Q: A helix glutamate sits amid this site, touched by all three CDR loops of a starting nanobody. The target is a bacterial MPN domain-containing protein.

Target: MNNLYKKYLIRLRVVRESKSKIGQTNSPEAVVECVKKEMRNLDREYLVVVHLDNKNNVIGIEEVAKGTLNAAPICSREVFKSAVLCNAQSIILFHNHPSGDAQPSNDDVRSTKILKQAGEIMGIELMDHIIVGSDGMYLSLKGKGLI

Starting nanobody: QVQLQESGGGLVQAGGSLRLSCAASGNTIRNLVVGWYRQAPGKERELVASIGSSGKTNYADSVKGRFTISRDNAKNTVYLQMNSLKPEDTAVYYCAAVLFWELGENENDPSYWKYWGQGTQVTVSS

Predicted complex (target, then binder):
């Protein structure tokens, strides 16, 4: 198989779940619940972006990074490239702390402010950044006034 | 910070109708799940209706067919149309909201809702 084509292929899709206990995923409420559940109790940090249209329909979910997020700043290009290509109006950013503690680091807050500014320039609103901890713990940076 | 302002309460005869309004500020209602609670004297608050950011509605059994929750995104307002009112509907009605990405598990639990209005009195006389 020609892996060169796959290396440059960008895929966008709407995530639609069947009859699972999580239910149907077109509602933004249902998708956010699904993402929070999938990100609990993971063994390392993941960064997930939910892409929304102007009616808050979810048009994509992308795992942008895996591994140690505190080792390198979150790159605005990596966060926004798929959002631009799928014509997202807004995004919600999720990441988990394997420690279970949902408190943001100073780097988390600083990186999120930079991403918010990048989104304003690009016309794609960063609606919030949610940190997911263990056992249903989460923190909204916007809800805490940190962004 | 989301702020909610109720209006439209008052005194009405049994069988009558009222329309409650919940005007939101500080965020667009597109981002909110909004519910109406009521609290009768000596009773606990109960959720009577809710509307999600996608427009999906839920109703308590006691009000199904009589109450309709709706929203107007242009006016940033959620409505509760209450028809065929009964004396048992007499209560203080509260608007409550939460951002759709901050939901808890059980909307019937008052702790699910992050923002609350001050309430509006509805009195149904026989």

How should I read the results?

A: Structures and outcomes alike are model predictions, untested by experiment. Substitutions are in the binder, and each mutant is built on and compared with the running best. Numbering is sequential along each chain, not an antibody scheme.

Q: L103 in CDR3 rests against target E29, and its backbone hydrogen-bonds to target K36. In what direction, if any, would L103V move binding?

A: Upward, by prediction, so it becomes the running best. Valine keeps both contacts and adds target E33. Its compact branch may fit this helix better.

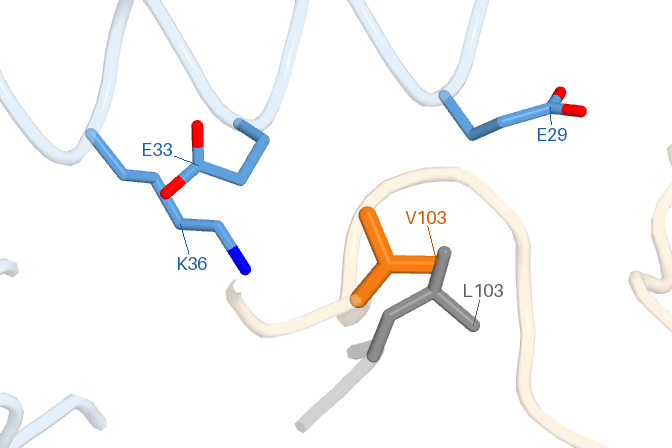
L103V beside target E29, E33 and K36, with the old side chain gray, the new one orange and target residues blue. Dashes in these pictures mark polar contacts in a single prediction; the text follows the consensus of the predictions, so the two can differ.

Q: G52 in CDR2 only grazes target E29. What's G52R likely to do to binding?

A: Likely diminish it, the model says, so it is dropped. Arginine lies against E29 without forming a salt bridge, while binder E105 loses its bridge to target R40, which may be the cost.

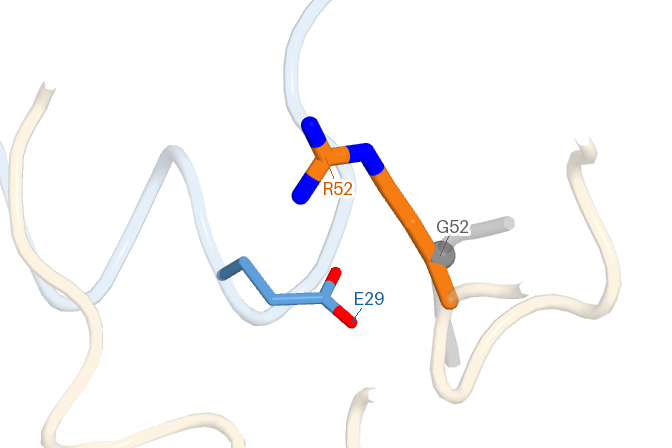
G52R beside target E29.

Q: S53 in CDR2 hydrogen-bonds to target E29, and E107 in CDR3 has no lasting contact. Weaker or stronger: the binder with S53T and E107Q?

A: Stronger, as modelled, and both carry forward. Threonine adds packing and a backbone hydrogen bond to E29, while binder Q107 stays unengaged. The extra methyl plausibly helps, but neither substitution is tried alone.

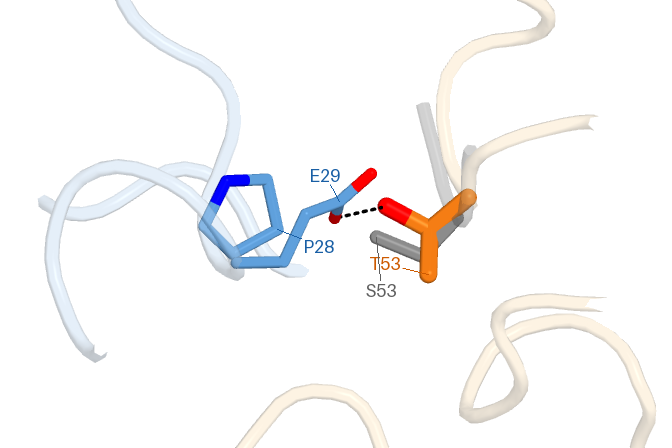
S53T beside target P28 and E29.

Q: In CDR3, E102 hydrogen-bonds to target K36, Y138 and S140, G104 skims target E33, and E105 forms a salt bridge with target R40. Is E102R with G104Y and E105Y neutral for binding?

A: No, it's predicted to be very detrimental, with no reliable pose. Three bulky replacements and the loss of two negative charges may disrupt the loop.

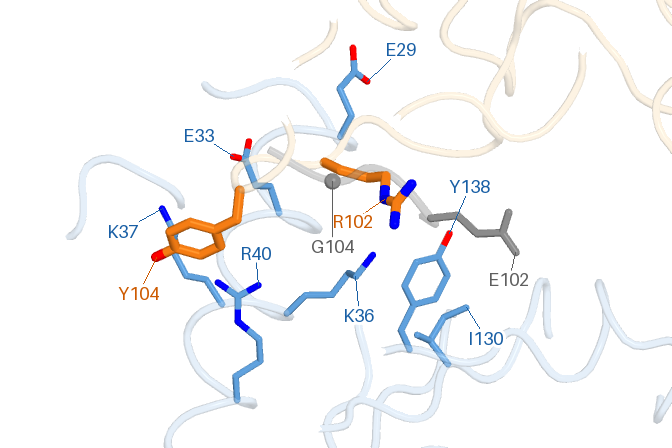
E102R and G104Y laid onto the earlier pose, near target E33, K36, R40 and Y138.

Q: T53S, E102I and G104S alter the threonine on target E29, that same hydrogen-bonding glutamate and the glycine by target E33. Which way, if any, would binding move?

A: Sharply downward in the prediction. Binder S53 keeps only a hydrogen bond to E29, I102 merely leans on target S140, and binder K114 leaves target Y138. Lost polar contacts are a likely cause.

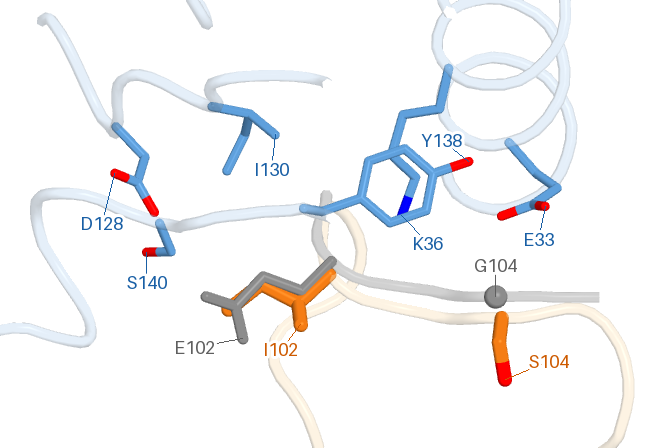
E102I and G104S near target E33, K36, Y138 and S140.

Q: Binder T53 bonds to target E29, and V103 nestles against target E29, V32 and E33. What are T53V and V103T likely to do?

A: Likely diminish predicted binding. Binder V53 trades E29 for target P28 and N56, while T103 loses V32 and E33. The shapes hardly change, so removing a useful hydroxyl and putting another in a packing position may explain it.

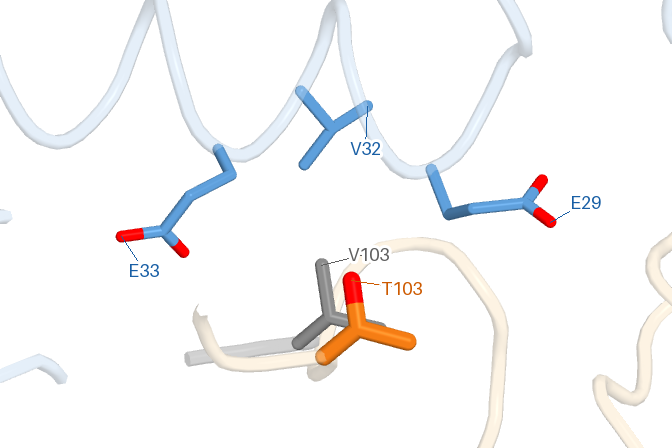
V103T beside target E29, V32 and E33.

Q: V33 in CDR1 touches target E29. In CDR3, F100 sits against target P28, L52 and I92, among others, and W101 covers target I92, M127, D128 and I130. Weaker or stronger with V33N, F100Q and W101Y?

A: Much weaker, by prediction, and no dependable pose emerges. This largely hydrophobic patch probably suits the more polar replacements poorly.

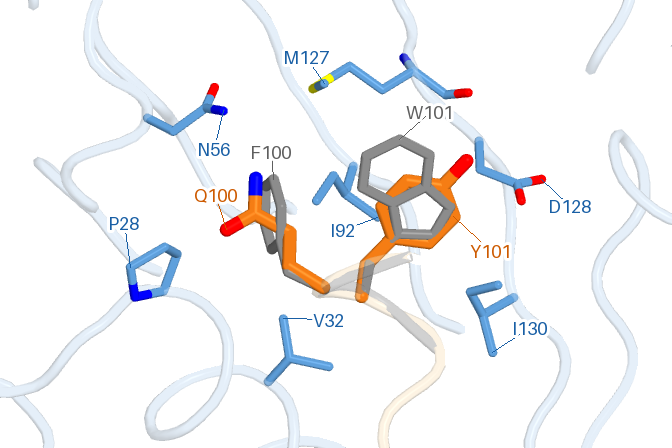
W101Y and F100Q laid onto the earlier pose, near target P28, I92, M127 and I130.

Q: S54 in CDR2 brushes target S27, and binder V103 lies along the helix. Are S54G and V103Q neutral together?

A: No, they're computed to be strongly detrimental. Binder G54 has no stable contact, and Q103 bonds to the backbone of target E29 but loses V32 and E33. Binder T53 and E102 also lose contacts, suggesting a generally poorer fit.

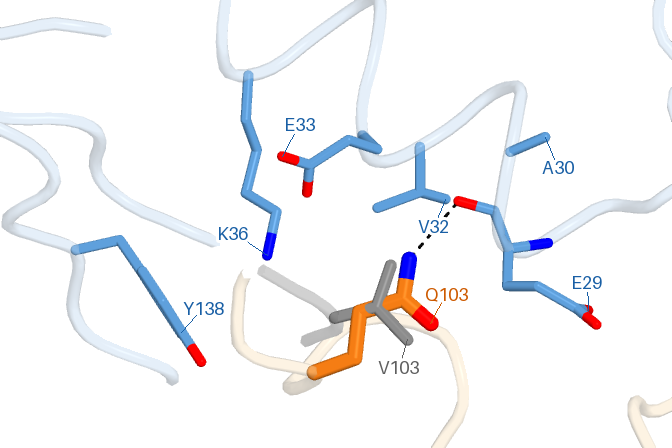
V103Q beside target E29, V32, E33 and K36.

Q: F100L, G104R and E105Y replace the ring on the hydrophobic patch, the glycine near target E33 and the partner of target R40. In what direction would binding go, if any?

A: Far downward, as modelled. Binder L100 gains target V32 but loses L52 and I92, R104 hardly engages, and Y105 contacts target E33 without the R40 bridge. Altered packing and the lost charge pair could both contribute.

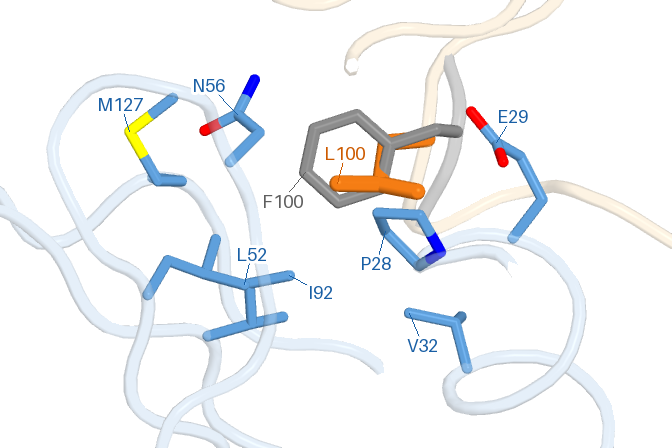
F100L among target P28, V32, L52 and I92.

Q: Binder G52 grazes target E29, E102 makes its hydrogen bonds close to the like-charged target D128, and V103 lies on the helix. What are G52R, E102G and V103H likely to do?

A: Likely enhance binding, the model says, and all three join the running best. The pose shifts: binder R52 forms a salt bridge with E29, G102 keeps a backbone bond to target K36, and H103 moves to target L139 and K144. Since G52R alone is unfavorable in the earlier design, its value seems to depend on context. Removing the acid near D128 may permit the new seating.

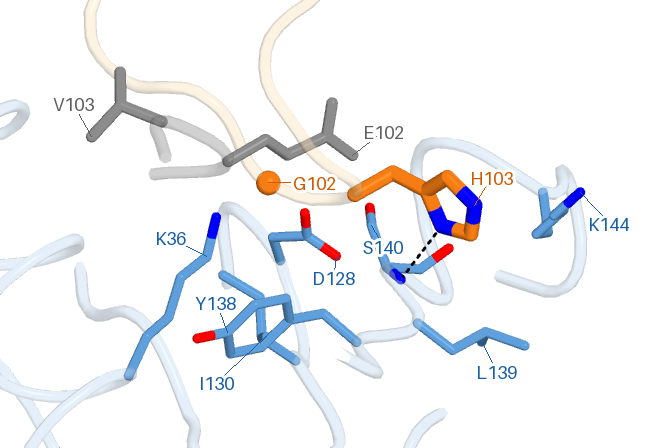
E102G and V103H near target K36, D128, L139 and K144.

Q: Now binder T53 bonds to target S27 and E29, and H103 touches target L139 and K144. L99 in CDR3 meets target P28 and N56 and pairs backbones with E29. Weaker or stronger with T53S, L99N and H103L?

A: Predicted to be far weaker, without a trustworthy pose. Packing may suffer at all three places, and their shares can't be separated.

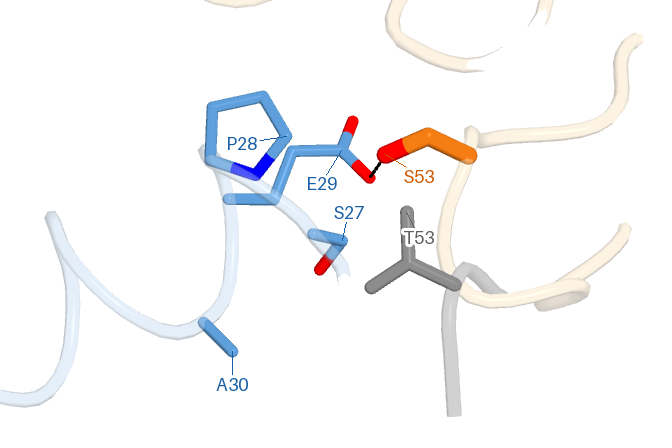
T53S beside target S27, P28 and E29.

Q: Binder G102 holds target K36 through its backbone, next to H103 on target L139 and K144. Is G102E with H103L a neutral change?

A: No, it's highly detrimental in the model, which can't place the binder reliably. The returning acid may be repelled by target D128, though leucine could also contribute.

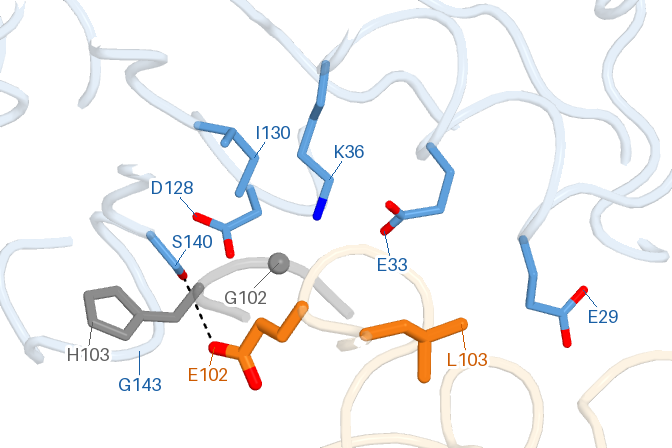
G102E and H103L near target K36, D128, I130 and S140.

Q: In CDR1, N27 touches target N56, and N31 bonds to target K55 and N57. Binder F100 now spans target P28, V32, I92, M127, D128 and I130. Which way, if any, would N27S, N31L and F100W move binding?

A: Steeply downward, by prediction, leaving the pose uncertain. Leucine's side chain can't hydrogen-bond, and tryptophan may be too large for the space phenylalanine fills.

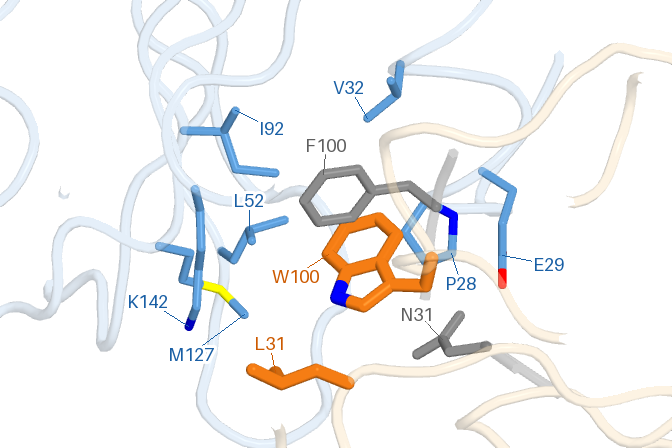
F100W and N31L near target P28, V32, I92 and M127.

Q: What's G102E alone likely to do, at the glycine that bonds to target K36?

A: Likely diminish binding greatly, as computed, with no settled pose. So the glutamate that the earlier pose accommodates is enough to undo this design. Crowding, repulsion from target D128 or lost backbone flexibility could be why.

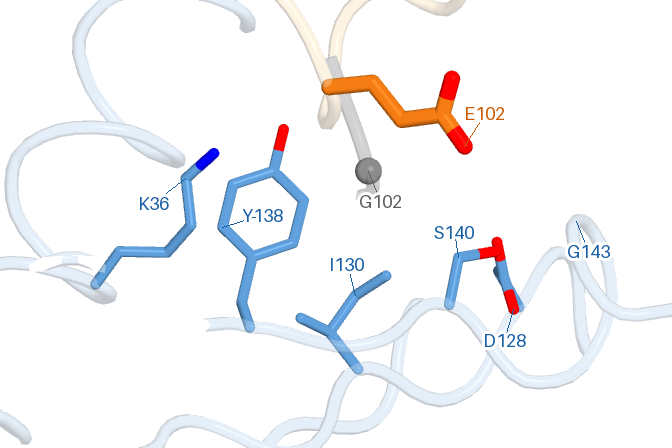
G102E near target K36, D128, Y138 and S140.

Q: Binder V33 rests on target E29, and H103 on target L139 and K144. Weaker or stronger with V33A and H103I?

A: Much weaker in the prediction, with no credible placement. Alanine may fall short of E29, and branched isoleucine may substitute poorly for a flat, polar ring.

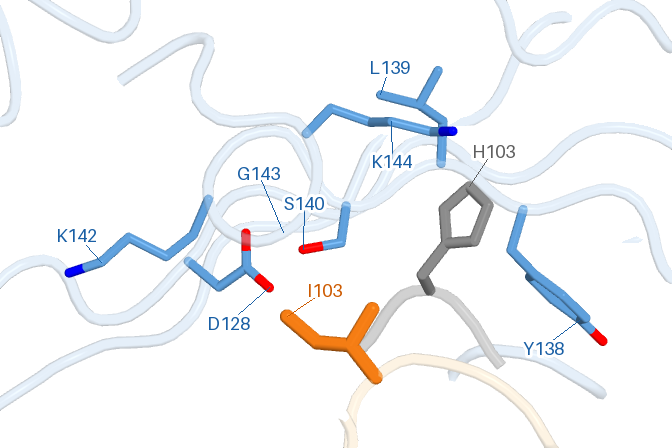
H103I laid onto the earlier pose, near target L139, S140 and K144.

Q: G26 in CDR1 has no regular partner, R52 pairs with target E29, and L99 lies against target P28 and N56. Are G26H, R52Y and L99A neutral together?

A: No, they're expected to be severely detrimental, and the pose is unresolved. Tyrosine can't supply the salt bridge and alanine offers little packing, either of which might matter.

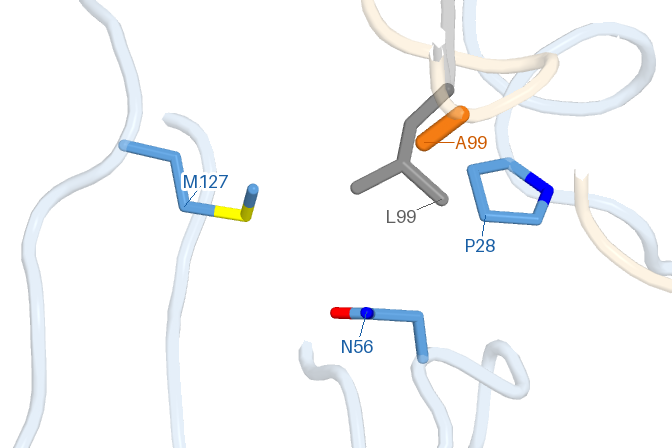
L99A laid onto the earlier pose, near target P28, N56 and M127.

Q: Binder N31 contacts target P28, K55 and N57, and G102 bonds to target K36. In what direction, if any, would N31Q with G102E move binding?

A: Far downward, as modelled, with no convincing pose. G102E does that by itself, so this says little about the longer amide at binder position 31.

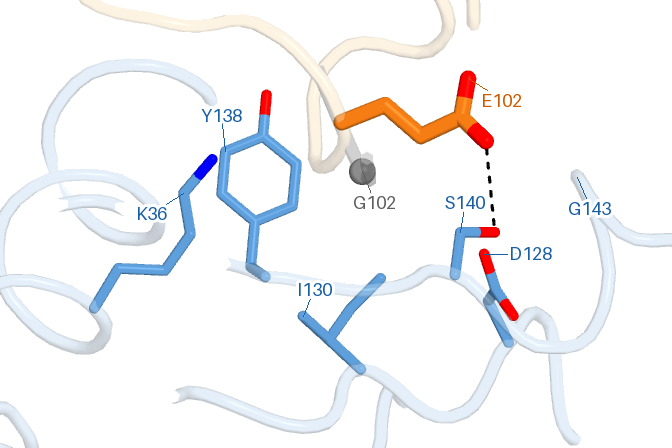
G102E near target K36, D128, I130 and Y138.

Q: L32 in CDR1 has no persistent contact, and K114 in CDR3 just reaches target E125. What are L32F and K114S likely to do?

A: Likely enhance predicted binding, and both enter the running best. Binder F32 only brushes target N56, and S114 has no steady partner. Binder N31 takes over packing against N56 from N27, which now bonds to the backbone of target N54. CDR1 may settle better, but the substituted residues' own contacts don't explain the gain.

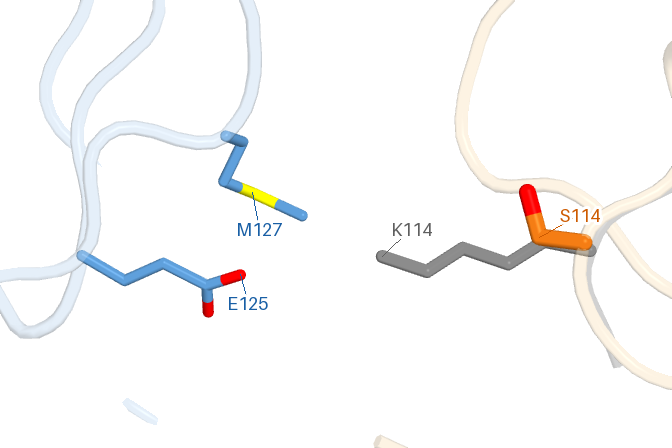
K114S near target E125 and M127.

Q: Which design is best overall?

A: The one carrying L32F, G52R, S53T, E102G, L103H, E107Q and K114S. It is predicted to bind far better than the start, with a confidently modelled interface.

Final nanobody: QVQLQESGGGLVQAGGSLRLSCAASGNTIRNFVVGWYRQAPGKERELVASIRTSGKTNYADSVKGRFTISRDNAKNTVYLQMNSLKPEDTAVYYCAAVLFWGHGENQNDPSYWSYWGQGTQVTVSS

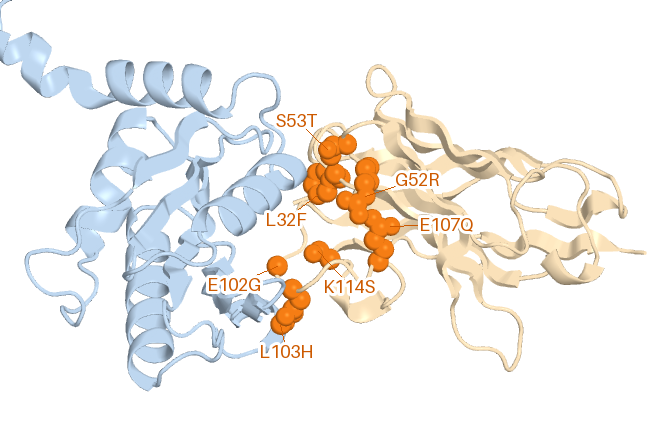
The final complex, with the target pale blue, the binder pale orange and side chains that differ from the start as orange spheres.

Q: What does this target want from a binder?

A: The predictions favor surrounding target E29 with a positive charge from binder R52, a hydroxyl from T53, packing from V33 and a backbone bond from L99. They favor hydrophobic side chains at binder 99 and 100, with phenylalanine covering target P28, V32, I92, M127 and I130. At the edges, the amides of binder N27 and N31 bond to the target loop from N54 to N57, while binder H103 lies against target L139, S140 and K144, and the CDR3 backbone holds target K36.

In this pose, the clearest preference is for glycine over glutamate at binder 102. Mutants that shrink L99, replace F100 or make H103 aliphatic also fare badly, though always alongside other substitutions. The predictions favor keeping binder R52, G102 and H103 together as a set.